# Editing a minibinder against diamine acetyltransferase 1

The target is diamine acetyltransferase 1, an enzyme that acetylates polyamines: MASFILRKAEPNDVSDILRLIKELAKFEEMEEKVMLSEKELLEDGFGEHPFYHCLVAEVPKEQSSDDYSVIGFAMYYFTYDPWIGKLLYLEDFYVMQDFRGLGIGSRILKVLSETAVKTRCSAMHFIVAENNTKSIEFYKRKGAADLSLEEGWRLFEIEKEELLKITAK

The starting design is a 72-residue minibinder: SRSFTVPYGRDPDDPSMLWAEVYEDGSDDPDDPNSIFMAADNADPDDPSASFEYDGIRIYFDENLEPVIELL

Computed backbone of the complex, before any changes:
Amino acid sequence: MASFILRKAEPNDVSDILRLIKELAKFEEMEEKVMLSEKELLEDGFGEHPFYHCLVAEVPKEQSSDDYSVIGFAMYYFTYDPWIGKLLYLEDFYVMQDFRGLGIGSRILKVLSETAVKTRCSAMHFIVAENNTKSIEFYKRKGAADLSLEEGWRLFEIEKEELLKITAK
Amino acid sequence: SRSFTVPYGRDPDDPSMLWAEVYEDGSDDPDDPNSIFMAADNADPDDPSASFEYDGIRIYFDENLEPVIELL
């Protein structure tokens, strides 16, 4: 018998969330880029004005992997589009490999979709690495459109070092 | 005194899966979607349901495969 719950993350989940962030980054060969500490994750998500929201998936201890019962998460926040208003931005979404195929991923997306509707969001936005064909297929089956292809938008970044140069004058 | 609305049923795409969703009545915060989704695959009345504790409650499926909420 396999069972799980999806629930809002709490401060005590921070170490599990960071572990899962690092696992996801490792599968993307980017683990060394994770500079976030548990202290920062706690302060940024569970202070008076959170920068992110997080949903976690938990299984019973007897079904855990390596003594971990929190086996998936979704990190999201709200953004604003000047043409269509509120958006739900899905930053990270990950389920440990041993727990895939149980419908956990689909249920997480359903809960986030319900949240988006309840909060009057016009859309859910996210980015997916071009080589992550499984995730792209999953999202397309859920009705997602590839706006980079269809509308030609590009993601740009100005890193802190360059921001400092802009402000130095 | 806390009260809850708990829709539940079988997944139509996977009838071996029971699900329940726990909503606390009176929660209107749109930025805090405080619901708990619980699912069990191949639930067996003779195999004790796992229970989960969260937000001061314990939730599980009982021997009749119905969701139960217990205050802690």

The site centres on the target's N-terminal strand, Ser3 to Lys8. On one side lies the target segment from Glu58 to Gln63, and on the other a helix carrying Arg107, Val111, Glu114 and Lys118. The binder's third strand runs alongside the target strand, with Phe37, Ala39 and Asp41 making backbone hydrogen bonds to target Leu6, Phe4 and Ala2, respectively.

All structures and binding effects here are computed predictions, not experimental findings. Each variant is made from the best design so far, the incumbent, and compared with it. Residues belong to the binder unless marked as the target's.

## Variant 1: Ser35 and Tyr54

With aspartate in place of Ser35 and leucine in place of Tyr54, predicted affinity is preserved. Tyr54 lies against target Arg7 and Glu10 and hydrogen-bonds to the backbone of target Lys8. Leucine gives up that bond and settles against target Ile5 and Arg7. Position 35 stays peripheral, while Asp47 gains a hydrogen bond to the backbone of target Met1. Gains and losses may cancel, and the starting design remains the incumbent.

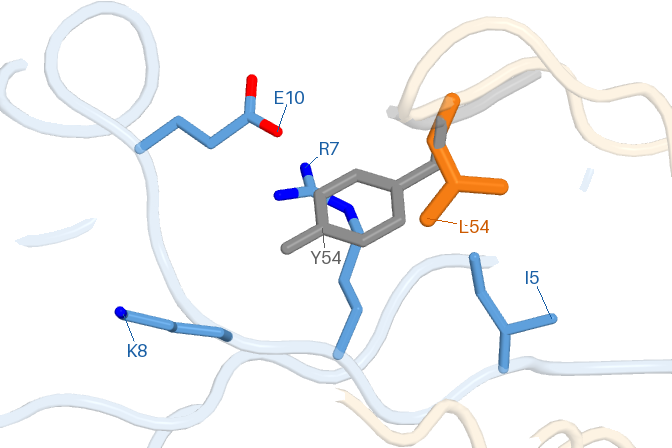
Leucine (orange) in place of binder Tyr54 (gray), with target Ile5, Arg7, Lys8 and Glu10 in blue. Each close-up shows one of several predicted models, with close polar atoms joined by dashes; a bond that most other predictions lack is treated as absent in the text.

## Variant 2: Asp44 and Phe52

Threonine in place of Asp44, with methionine in place of Phe52, retains the incumbent's modelled affinity. Position 44 loses only a glancing contact with target Met1. Methionine lacks the ring's contacts with target Ser3 and Phe4 but still covers target Ile5, Glu58, Val59 and Pro60, which may be enough. Neither edit is kept.

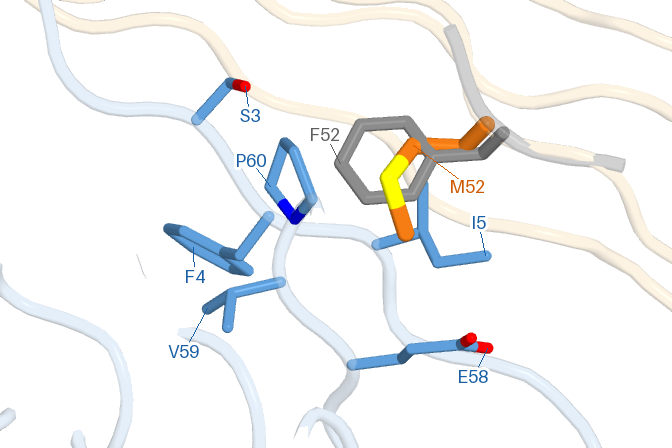
Methionine in place of Phe52, beside target Ser3 to Ile5 and Glu58 to Pro60.

## Variant 3: Ser49

For glutamate in place of Ser49, the predicted direction of binding is downward. Neither residue makes a lasting target contact from this loop, although Asp32 stops packing against target Lys8. The local contacts do not explain the decline, and serine stays.

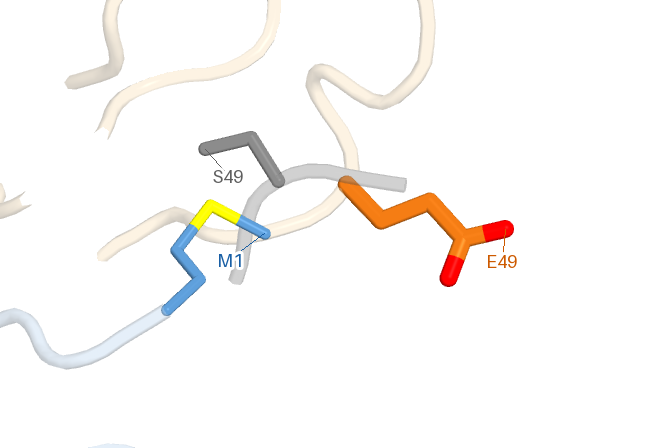
Glutamate in place of Ser49, shown with target Met1.

## Variant 4: Phe37 and Ser49

With threonine in place of Phe37 and asparagine in place of Ser49, the modelled complex weakens. The variant cannot be placed reliably on the target, so its contacts are unknown. Phe37 rests on target Phe4, Leu6 and Arg107, a surface that threonine is probably too small to cover, but the loop edit may share the blame. Both are dropped.

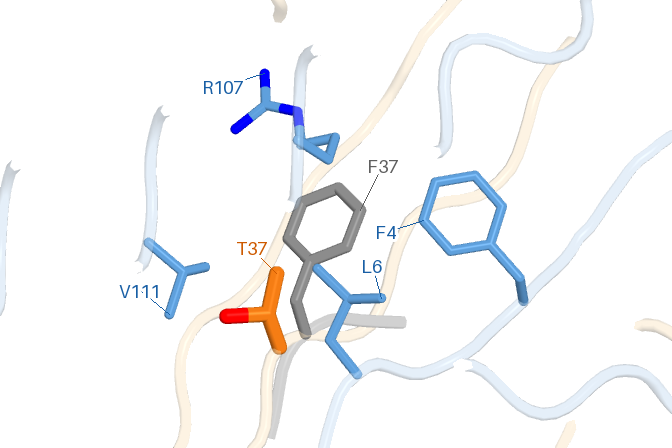
Threonine in place of Phe37, with target Phe4, Leu6, Arg107 and Val111.

## Variant 5: Met38

Where phenylalanine stands in place of Met38, predicted affinity climbs. Methionine on this third-strand position meets only target Ile5, whereas the ring spans target Ser3 as well, plausibly covering the paired strands better. Pro48 now meets target Glu62, and new hydrogen bonds join Asp41 to target Ala2 and Ser49 to target Ser3. Against that, Phe52 leaves target Ser3 and Phe4, and Tyr54 loses its bond to target Lys8. This variant becomes the incumbent.

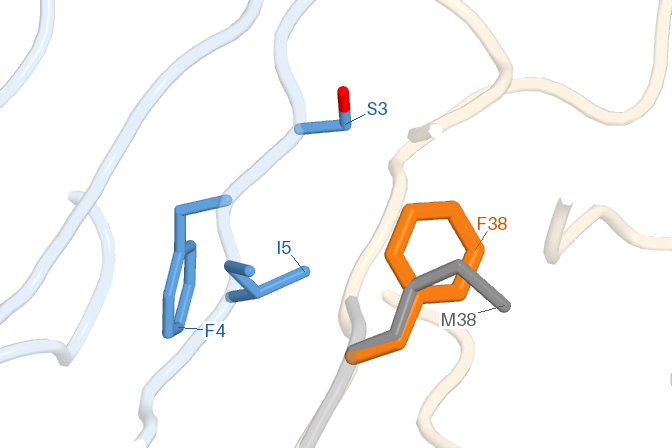
Phenylalanine in place of Met38, with target Ser3, Phe4 and Ile5.

## Variant 6: Glu21

Histidine in place of Glu21 leaves computed affinity about level with the incumbent's. Glu21, on the second strand, sits near the like charge of target Glu114. Histidine removes that pairing but only grazes target Val111 and Glu114, and Asp47 comes away from target Met1. The repulsion may cost little, and the edit is not kept.

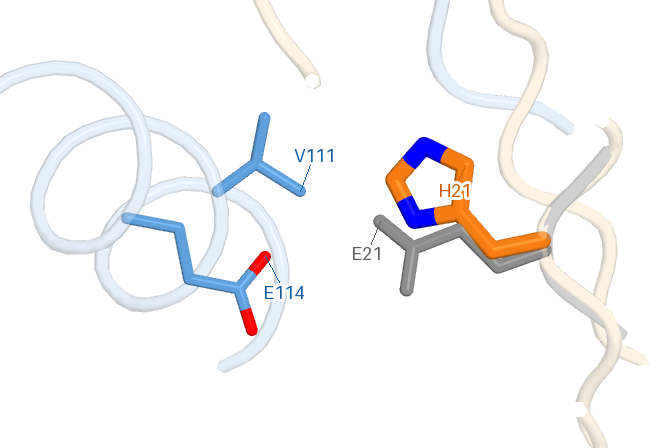
Histidine in place of Glu21, with target Val111 and Glu114.

## Variant 7: Ala39

Aspartate in place of Ala39 sends predicted binding sharply downward. Alanine pairs its backbone with target Phe4 and tucks against that residue. With aspartate, no trustworthy arrangement of the complex emerges. A carboxylate is probably costly to bury here, and aspartate is also a poor strand former. Alanine stays.

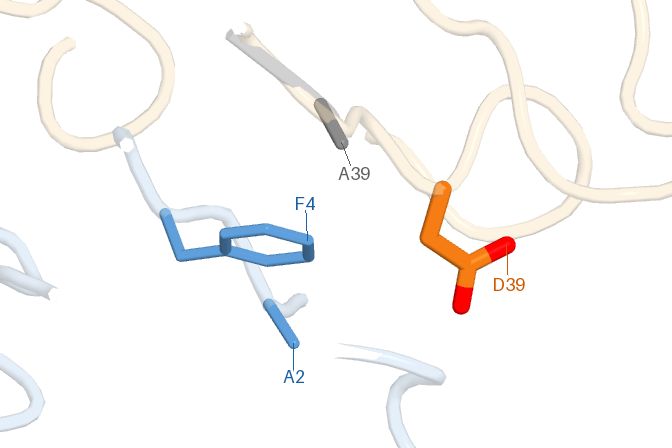
Aspartate in place of Ala39, laid onto the earlier design's pose, with target Ala2 and Phe4.

## Variant 8: Pro12 and Ser35

Owing to aspartate in place of Pro12 together with phenylalanine in place of Ser35, the modelled complex strengthens. Ser35 only skims target Leu6 and Arg7, whereas phenylalanine packs against target Val111 on the helix. Asp12 brushes target Lys110 from a loop where proline had no lasting contact. The hydrophobic contact looks the likelier cause, though the edits are not separated. Both enter the incumbent.

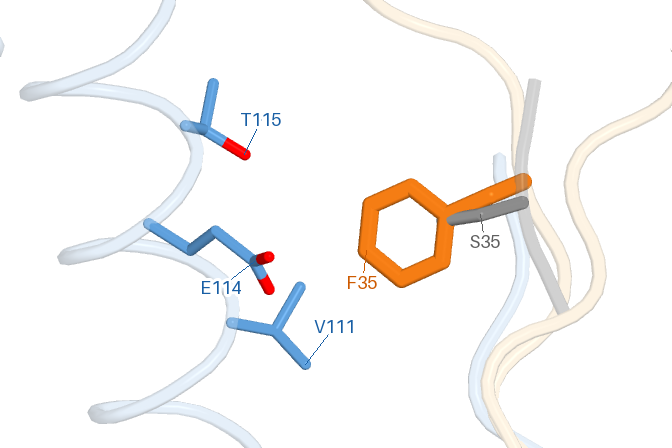
Phenylalanine in place of Ser35, with target Val111, Glu114 and Thr115.

## Variant 9: Phe52

With leucine in place of Phe52, predicted affinity slips. Leucine still meets target Ile5, Val59 and Pro60, but trades target Glu58 for Phe4. Methionine kept the Glu58 contact and was tolerated in an earlier background, so reach may matter more here than aromaticity. Phe52 stays.

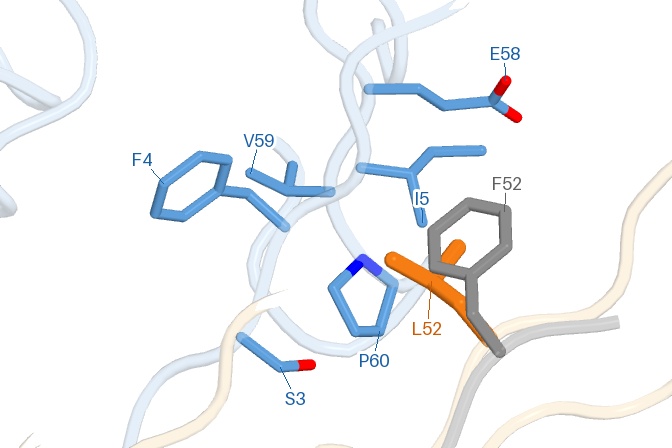
Leucine in place of Phe52, beside target Ser3 to Ile5 and Glu58 to Pro60.

## Variant 10: Phe35 and Asn42

Threonine in place of Phe35, with leucine in place of Asn42, leaves computed affinity greatly diminished. Threonine gives up the packing on target Val111 and merely skims target Leu6 and Arg7, as serine did. Leucine loses the loop's faint contact with target Met1. This fits a need for hydrophobic bulk at position 35, although either edit could contribute. Both are discarded.

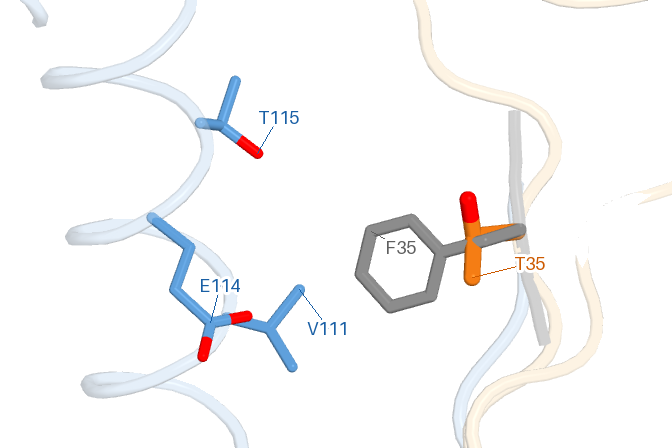
Threonine in place of Phe35, with target Val111, Glu114 and Thr115.

## Variant 11: Asp12 and Asn42

For proline in place of Asp12 and glutamine in place of Asn42, predicted binding moves downward. Glutamine lies more fully against target Met1, while the restored proline grazes target Arg107 instead of Lys110. An acid near those basic residues may be worth more than its light contact suggests, or position 42 may prefer asparagine. The incumbent stands.

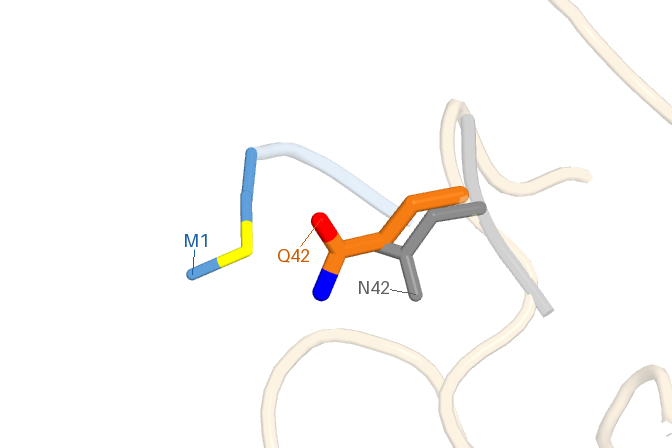
Glutamine in place of Asn42, with target Met1.

## Variant 12: Ala39

Owing to glutamine in place of Ala39, the modelled complex weakens. The backbone bond and packing with target Phe4 survive, but neighbouring Phe38 loses target Ser3. Taken with the aspartate result, this suggests that the position suits a small nonpolar residue and tolerates a neutral amide better than an acid. The edit is dropped.

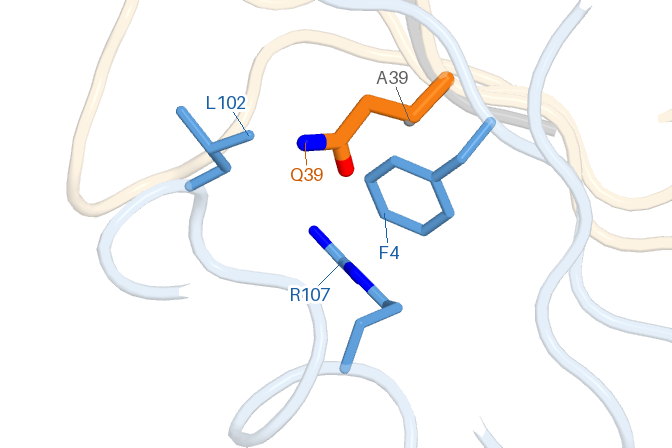
Glutamine in place of Ala39, with target Phe4, Leu102 and Arg107.

## Variant 13: Tyr54

Where histidine stands in place of Tyr54, predicted affinity is preserved. In this incumbent, tyrosine lies against target Ile5, Arg7 and Glu10 and hydrogen-bonds to Glu10. The smaller ring keeps that bond and the Arg7 contact. Phe35 gains target Leu55 and Asp47 regains target Met1, perhaps offsetting the lost packing. Tyrosine is retained.

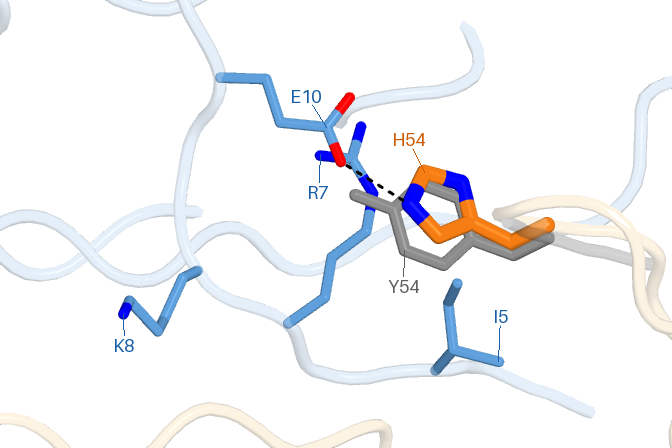
Histidine in place of Tyr54, with target Ile5, Arg7, Lys8 and Glu10.

## Variant 14: Asp32

Glutamate in place of Asp32 leaves computed affinity greatly improved over the incumbent's. The side chain's own contacts do not explain this: aspartate forms a salt bridge with target Lys8, whereas glutamate only brushes target Lys8 and Lys118.

The binder, however, shifts. The backbone of Asp31 gains a hydrogen bond to target Lys118, and Phe35 moves from target Val111 to Ile5 and Arg7. Ile36 stops packing against target Ile5, and Phe37 leaves target Phe4.

The strand pairing is now offset by one residue, with Ile36, Phe38 and Ala40 bonding to the backbones of target Leu6, Phe4 and Ala2. Because side chains alternate along a strand, the rings swap roles: Phe38 covers target Phe4, Leu6 and Arg107, and Phe37 covers target Ser3 and Ile5. Asp29 supplies a salt bridge to target Lys8. The gain probably comes from this whole arrangement, and the variant becomes the incumbent.

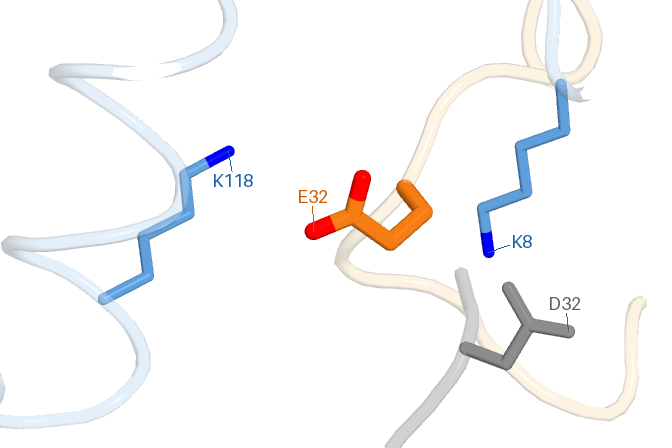
Glutamate in place of Asp32, with the old binder laid onto the new pose, beside target Lys8 and Lys118.

## Variant 15: Ala40 and Tyr54

Isoleucine in place of Ala40, with asparagine in place of Tyr54, sends predicted binding steeply downward. Isoleucine meets target Ser3 but forfeits the backbone bond to target Ala2. Asparagine hardly reaches target Ile5 and Arg7 and loses the bond to target Glu10, while Phe35 comes off target Arg7. Both ends of the interface seem to loosen, so neither edit can be blamed alone. Neither is kept.

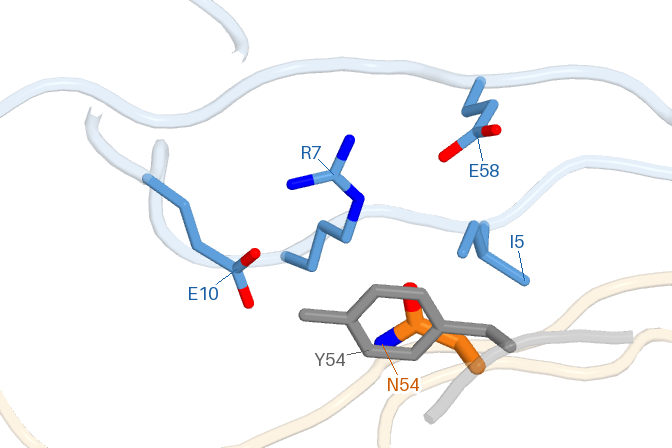
Asparagine in place of Tyr54, with target Ile5, Arg7, Glu10 and Glu58.

## What this target wants from a binder

The best design is variant 14, predicted to bind far better than the start. It carries Asp12, Glu32, Phe35 and Phe38: SRSFTVPYGRDDDDPSMLWAEVYEDGSDDPDEPNFIFFAADNADPDDPSASFEYDGIRIYFDENLEPVIELL

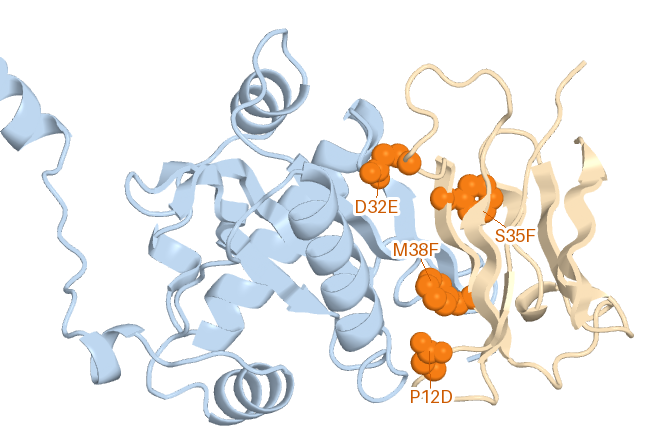
The final complex, with the target pale blue, the binder pale orange and side chains that differ from the start as orange spheres.

The predictions favor a binder strand paired with target Ala2, Phe4 and Leu6, through positions 40, 38 and 36 in the confidently modelled final complex. Large hydrophobic side chains surround that pairing: Phe38 against target Phe4, Leu6 and Arg107, and Phe35 and Phe37 around target Ile5. Position 52 suits a hydrophobic residue long enough to reach target Glu58, and position 54 suits tyrosine, with histidine or leucine tolerated in earlier poses. At the rim, acids at 11 and 29 meet target Arg107 and Lys8, and glutamate at 32 is favored, apparently through the shifted pose.

The predictions disfavor leucine at 52, glutamate at 49, and acidic or amide side chains opposite target Phe4. Paired edits also caution, less directly, against small polar replacements for the rings at 35, 37 and 54, and against branched bulk at 40.